# A minibinder against a Bacteroidota ACT domain-containing protein

The target was an ACT domain-containing protein from Bacteroidota.

Target sequence: MRNDFIIEVLADNNFSVLNRMINVLNRRRVRIKKLVAHENEENFRKGGATMLLHTTPEMIEKVKQQLEKLIEVESANYYKADTVQRDALFSIDTLNDKHLSKSY

Starting minibinder sequence: HIRVIIIKAKKSSLDDLKRLLKELDKLEKKLIKAGIKYKFKFIVFVDDDGNADIEVEFEFEEEQ

Backbone model:
Amino acid sequence: MRNDFIIEVLADNNFSVLNRMINVLNRRRVRIKKLVAHENEENFRKGGATMLLHTTPEMIEKVKQQLEKLIEVESANYYKADTVQRDALFSIDTLNDKHLSKSY
Amino acid sequence: HIRVIIIKAKKSSLDDLKRLLKELDKLEKKLIKAGIKYKFKFIVFVDDDGNADIEVEFEFEEEQ
Repeated sequence: MRNDFIIEVLADNNFSVLNRMINVLNRRRVRIKKLVAHENEENFRKGGATMLLHTTPEMIEKVKQQLEKLIEVESANYYKADTVQRDALFSIDTLNDKHLSKSY
Repeated sequence: HIRVIIIKAKKSSLDDLKRLLKELDKLEKKLIKAGIKYKFKFIVFVDDDGNADIEVEFEFEEEQ
């Protein structure tokens, strides 16, 4: 049975690493519903990516294992998405707040 | 002084997204070689039809 999962990846994030993470999902034909990637704003300088995936429990476990094989990835952890967590993590309006405040 | 550049794009395929990431990787390598400090955010939203809204934000130090 397919469900929506959130996977949170902690990594030394750059565009090469992001492309490799996307390739992991593409090779397994996992649907990416949403993806957010950024540098970590905290003192520890770790970047990250958060993805909303539509897949099976068996496939998300395989995805976690494959992502953790990438040398730049420190951890990948997933959980089932509920509506509140999905809205909080992937809100286009939240991301646009930075854009609106800069637009004057 | 910090300068922010925002790139917004709509892409209809994963291949177009991967091409954008390759171009951004080339830019990042050039910035590193030039010693320019920067930060980035990369945001993708994919709808049920497979269309992607992409936003890339660069933040540069303009010191000189």

Every structure and outcome here came from computational prediction, and no binding was measured.

## The paired strand

Round 1 made K41→T and F42→M in the binder's second strand, and the design came out ahead of the starting sequence in the prediction. K41 had sat near target K98, a pairing of like charges, whereas threonine packed against target L95. M42 gave up the phenylalanine's packing on target L18, L35 and A37 but kept the backbone hydrogen bond to A37, while binder F40 gained contact with target N13 and L18. Relief of repulsion may have helped, as may the repacking. Both edits were carried forward, making this design the parent.

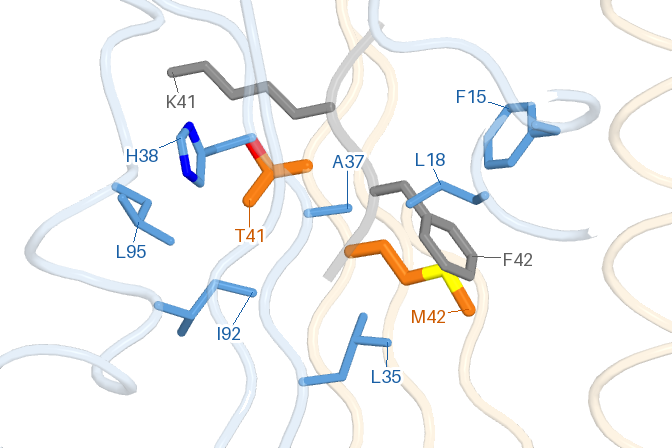
K41→T and F42→M near target L18, L35, A37 and L95, with old side chains gray, new ones orange and target residues blue. These views use one predicted model apiece and draw its polar contacts as dashes; only those that persist from model to model count as bonds in the text.

## The helix face

Round 2 combined L14→F in the helix with D47→T in the second strand, and scored below the parent. The leucine had only grazed target N26, and the phenylalanine packed on target I32. Position 47 brushed target R31 either way. Removing a negative charge near that arginine may have cost something, or the ring may have fitted poorly; the contacts did not settle it.

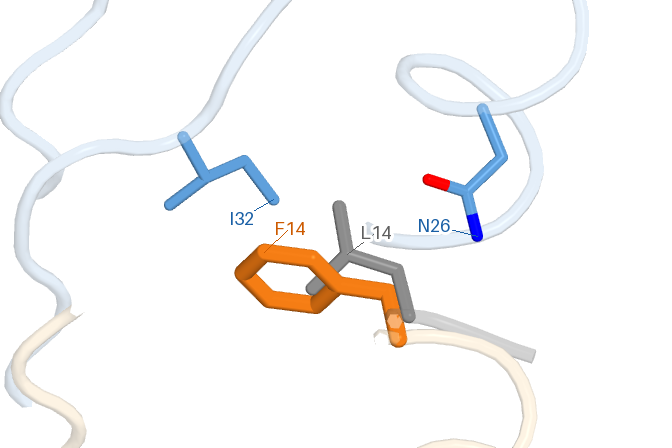
L14→F beside target N26 and I32.

In round 3, the helix edits L14→V and L17→R were predicted to weaken binding sharply. The two leucines had lightly touched target N26 and I22, respectively, but the variant could not be placed reliably on the target. A charged arginine beside the nonpolar I22 was a plausible cause, though valine's shorter reach may also have mattered.

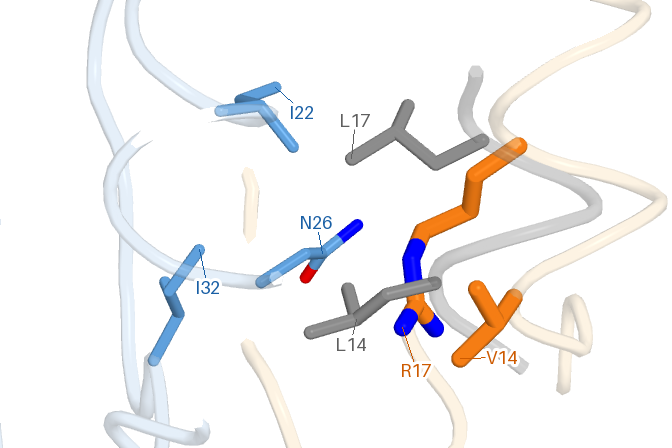
L14→V and L17→R, laid onto the parent's pose, with target I22, N26 and I32.

Round 4 brought L21→Y and K22→E in the helix, with E57→D and E61→K in the third strand. It fell far behind in the prediction. In the parent, L21 had rested against target N19, K22 had skimmed the same residue, E57 had just reached target K98, and E61 had no lasting contact. The variant's placement was too uncertain to read. Tyrosine may have crowded the interface, but the altered charges could not be excluded.

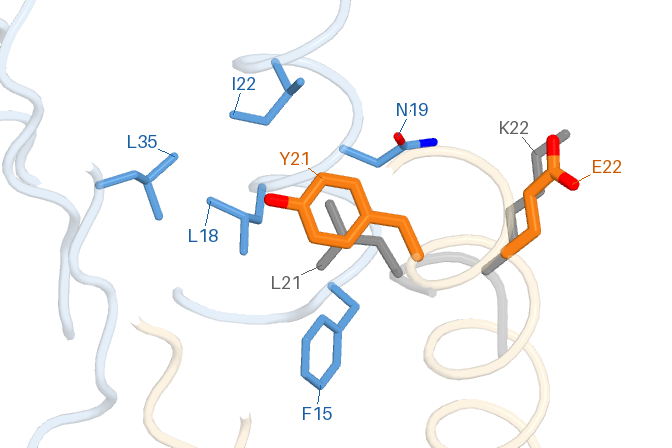
L21→Y and K22→E with target F15, L18, N19, I22 and L35.

Round 5 paired K18→L in the helix with E57→V in the third strand, a combination predicted to strengthen binding. The lysine had hydrogen-bonded to target N23. Leucine instead packed across target N19, I22 and N23, with a backbone hydrogen bond to N19, while V57 made no persistent contact. Elsewhere, binder L14 settled against target N26, binder D15 hydrogen-bonded to it, and binder V46 packed on target I32. A compact nonpolar side chain probably let the helix seat more closely, although it was not tested alone. Both edits were kept.

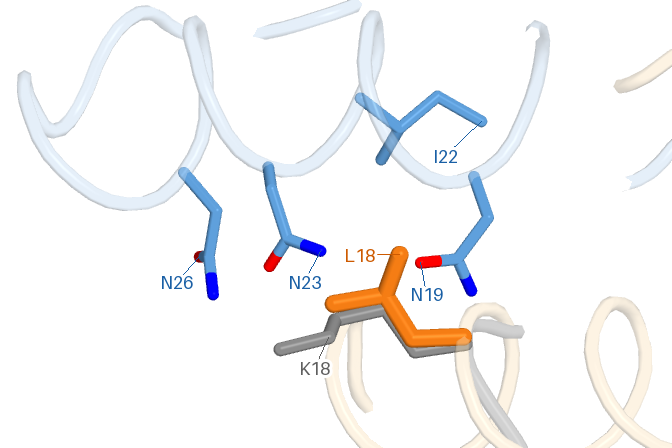
K18→L against target N19, I22, N23 and N26.

## The sheet and the start of the helix

With K39→R in the second strand and E55→K in the third, round 6 scored level with the parent. K39 had packed on target E39, which the arginine only brushed. E55 had lain against target I92, whereas the lysine made glancing contact with target N96. Loosening these contacts had little apparent net effect, and neither edit was retained.

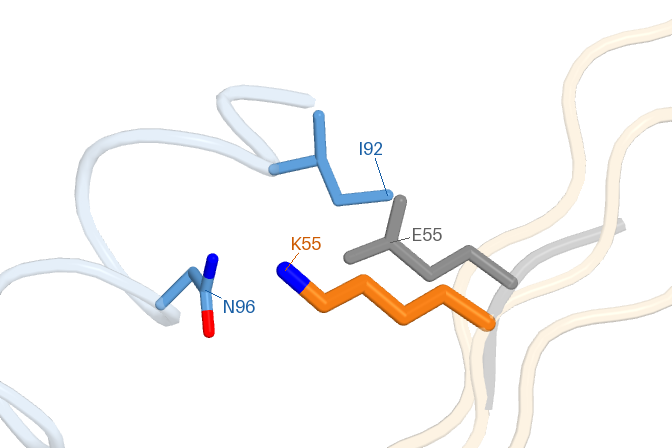
E55→K near target I92 and N96.

Round 7 made a single helix edit, L14→I, and came out ahead in the prediction. Leucine had packed on target N26 and I32; isoleucine kept only N26, and binder V56 drew away from target F15. The contacts therefore did not explain the gain. Isoleucine has the same volume as leucine but branches nearer the backbone, so shape was presumably what mattered. I14 passed into the parent.

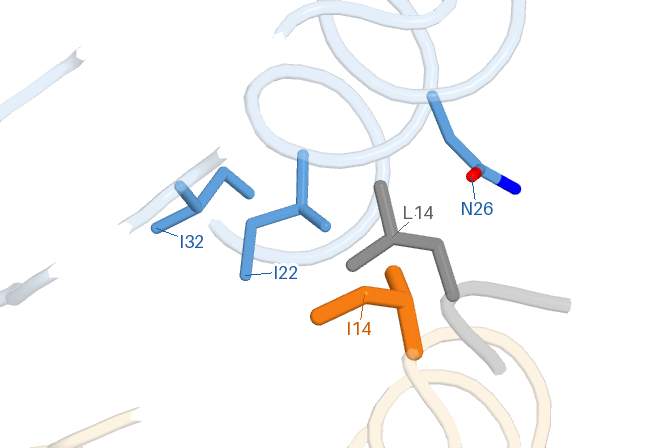
L14→I with target I22, N26 and I32.

## Around target F15

Round 8 introduced R3→Y and I6→V in the first strand, D25→E in the helix and F40→I in the second strand. The design scored below the parent. F40 had spread over target N13, N14, F15 and L18, whereas isoleucine packed only on F15, though it still made a backbone hydrogen bond to target E39. V6 lost the contact with target L100, E25 loosened the one with target S16, and position 3 stayed clear of the target. Binder E28 also came near the like-charged target E39, and binder D15 lost its bond to target N26. Losing the broad aromatic face was a likely contributor among several.

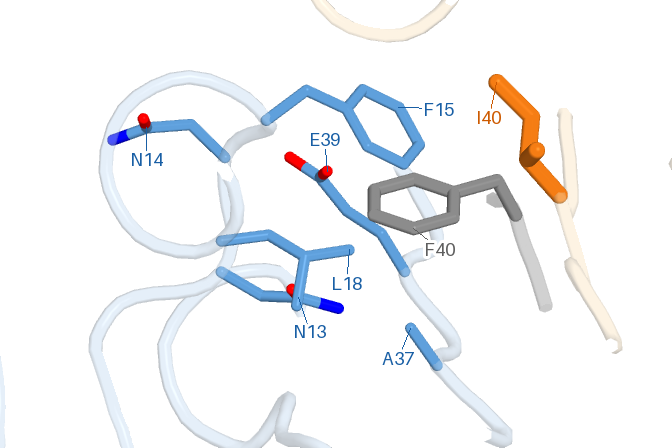
F40→I among target N13, N14, F15, L18, A37 and E39.

Round 9 carried L24→Q and D25→S in the helix, D48→Q in a loop and V56→I in the third strand, and finished behind in the prediction. Q24 still lay on target F15, but offered a polar amide to a ring that suits nonpolar partners. S25 only grazed target F15 and S16, where aspartate had packed on S16. The neutral Q48 could not keep the salt bridge to target R31. I56 packed on F15, which valine had scarcely reached, but any benefit was evidently outweighed.

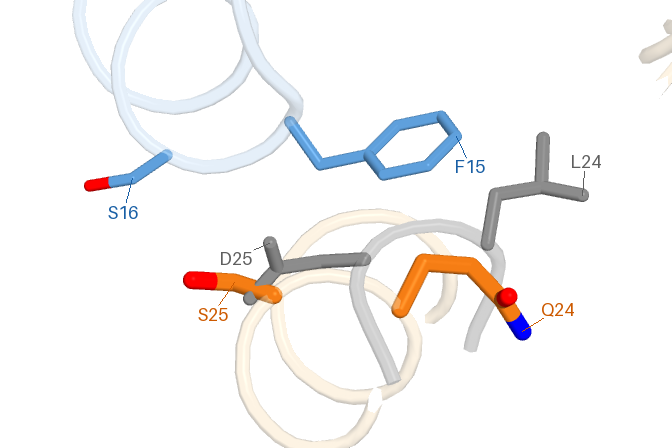
L24→Q and D25→S beside target F15 and S16.

In round 10, V4→T in the first strand, L24→M in the helix, K39→R in the second strand and V56→I in the third together scored above the parent. Flexible, nonpolar M24 maintained the packing on target F15, and the larger I56 closed in on the same ring. R39 packed on target E39 and added a salt bridge, which it had not formed in round 6. T4 lost contact with target L100, and binder I43 and F45 parted from target F90. Fuller burial of F15 and the new charge pair were plausible reasons, but no edit was isolated, and R39 and I56 had each appeared earlier without a gain. All four were carried forward.

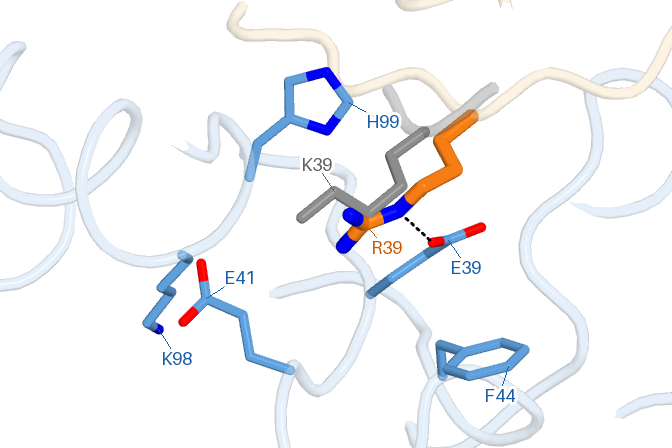
K39→R with target E39, E41, F44, K98 and H99.

Round 11 tried R3→K in the first strand, leaving the prediction essentially unchanged. Neither basic side chain held a contact with the target. Binder L18 gained packing on target N26 and binder T41 a hydrogen bond to target H99, but these brought no evident advantage, and the parent stood.

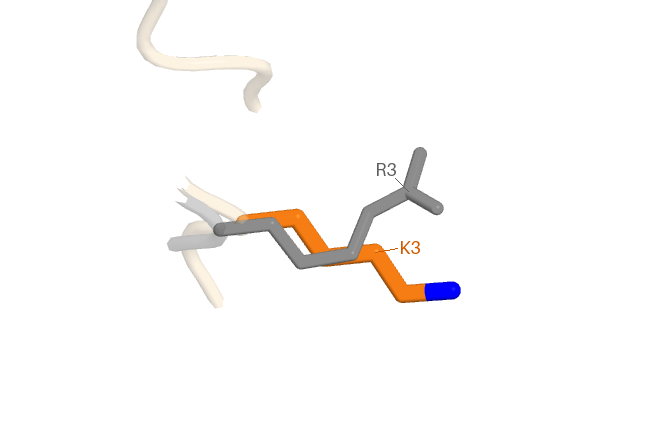
R3→K, with no target residue close enough to be drawn.

Round 12 joined L21→W in the helix to R39→M in the second strand, and scored far below the parent. L21 had nestled among target F15, L18 and N19, and R39 had paired with target E39. No dependable arrangement emerged for the variant. Methionine could not form the salt bridge, and tryptophan probably overfilled the leucine's space. That reading also fitted the tyrosine of round 4, although neither aromatic was tested alone.

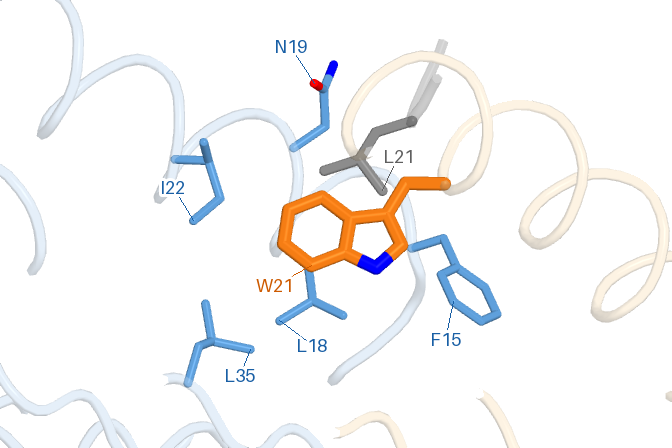
L21→W with target F15, L18, N19, I22 and L35.

## The edges of the interface

Round 13, with F45→N in the second strand and D48→E in the following loop, came out about even in the prediction. F45 had leaned on target K34, while asparagine merely brushed K33 and K34. Glutamate kept the negative charge but lost the salt bridge to target R31. Neither the ring nor the bridge seemed essential, so the lost bridge was an unconvincing sole cause for round 9. The edits were not kept.

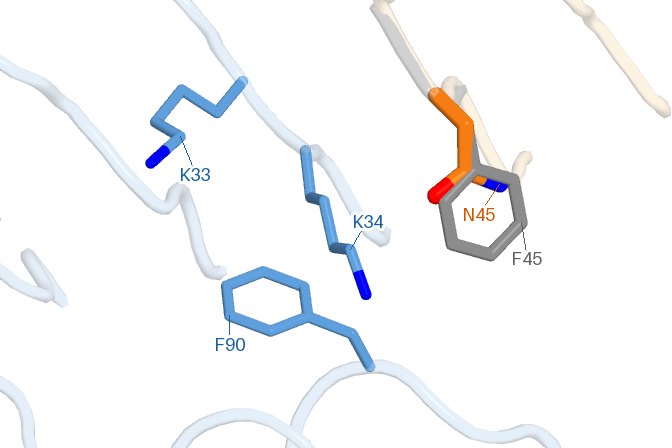
F45→N near target K33, K34 and F90.

For round 14, F45→Q in the second strand and V57→Q in the third gave a design that scored much like the parent. Q45 preserved the packing on target K34, and Q57 lightly touched target H99, where valine had made no stable contact. Position 45 again accepted a polar residue, perhaps because its partner was a flexible, charged lysine. The parent remained.

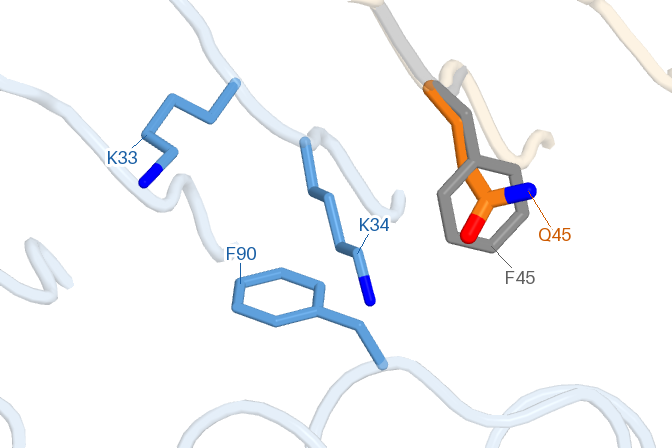
F45→Q near target K33, K34 and F90.

Round 15 made I5→V in the first strand, with no clear change in predicted binding. Neither residue engaged the target, and the fold apparently tolerated a slightly smaller side chain. The edit was not carried forward.

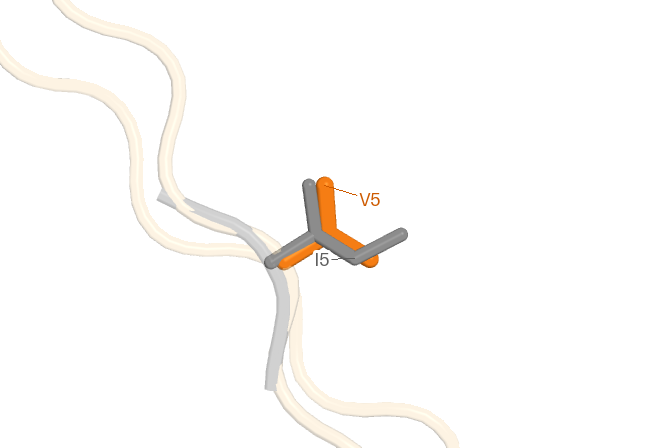
I5→V, with no target residue near enough to be shown.

In round 16, K29→R in the helix and I43→V in the second strand scored on a par with the parent. Position 29 had no lasting target contact in either form. Valine retained the isoleucine's packing on target V36 and added target L95, suggesting that either branched residue suited this nonpolar patch. The parent was unchanged.

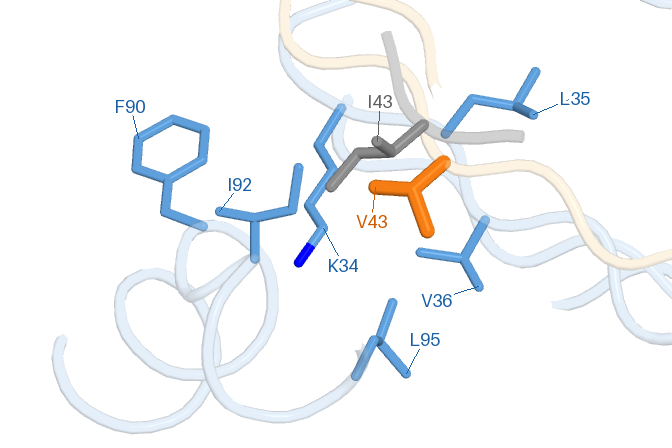
I43→V with target K34, L35, V36, F90, I92 and L95.

Round 17 combined L18→Y in the helix with R39→H in the second strand, and came out far behind in the prediction. Tyrosine kept the packing on target N19 but lost target I22 and N23 and the backbone hydrogen bond. Binder I14 and D15 both let go of target N26, although binder D47 gained a backbone hydrogen bond to target R31. H39 still packed on target E39, with a hydrogen bond replacing the salt bridge. The bulky ring may have pried the helix away, and the weaker charge pairing may have added to the loss.

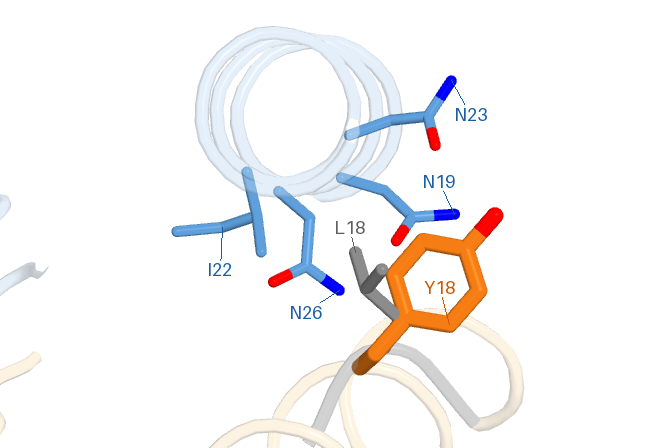
L18→Y beside target N19, I22, N23 and N26.

## The whole interface

The best design overall came from round 10. It carried V4→T, L14→I, K18→L, L24→M, K39→R, K41→T, F42→M, V56→I and E57→V, and scored far above the start, with a confidently predicted interface.

Final sequence: HIRTIIIKAKKSSIDDLLRLLKEMDKLEKKLIKAGIKYRFTMIVFVDDDGNADIEIVFEFEEEQ

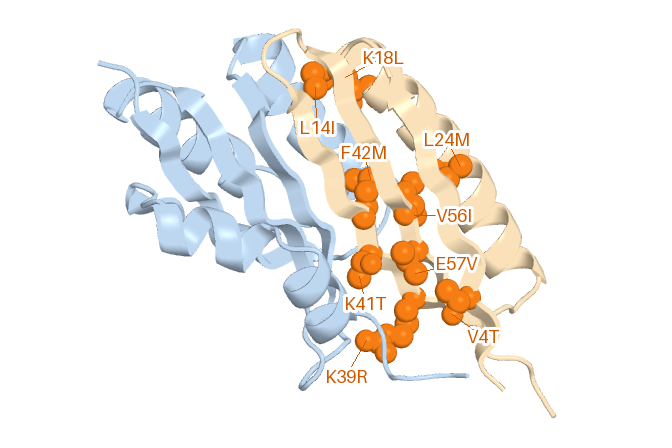
The final complex, with the target pale blue, the binder pale orange and side chains that differ from the start as orange spheres.

The predictions favored a binder that paired a strand with the target's sheet and laid a helix against the target's helix. Binder positions 42, 44 and 46 supplied backbone hydrogen bonds to target A37, L35 and K33. Target F15 was best surrounded by nonpolar side chains, here binder L21, M24, F40, I56 and F58, with an aromatic at 40 also covering target N13, N14 and L18. Along the helix, the preferred residues were isoleucine at 14 and leucine at 18 and 21, with aspartates at 15 and 25 meeting target N26 and S16. Arginine at 39 complemented target E39, and an uncharged residue at 41 avoided repulsion from target K98. Positions 3, 5, 29, 43 and 48 tolerated conservative edits, and 45 accepted polar amides.

The edits to avoid, on evidence from combined changes only, were aromatics at binder positions 14, 18 and 21, valine at 14 together with arginine at 17, a polar residue at 24, a smaller one at 40 and loss of the positive charge at 39.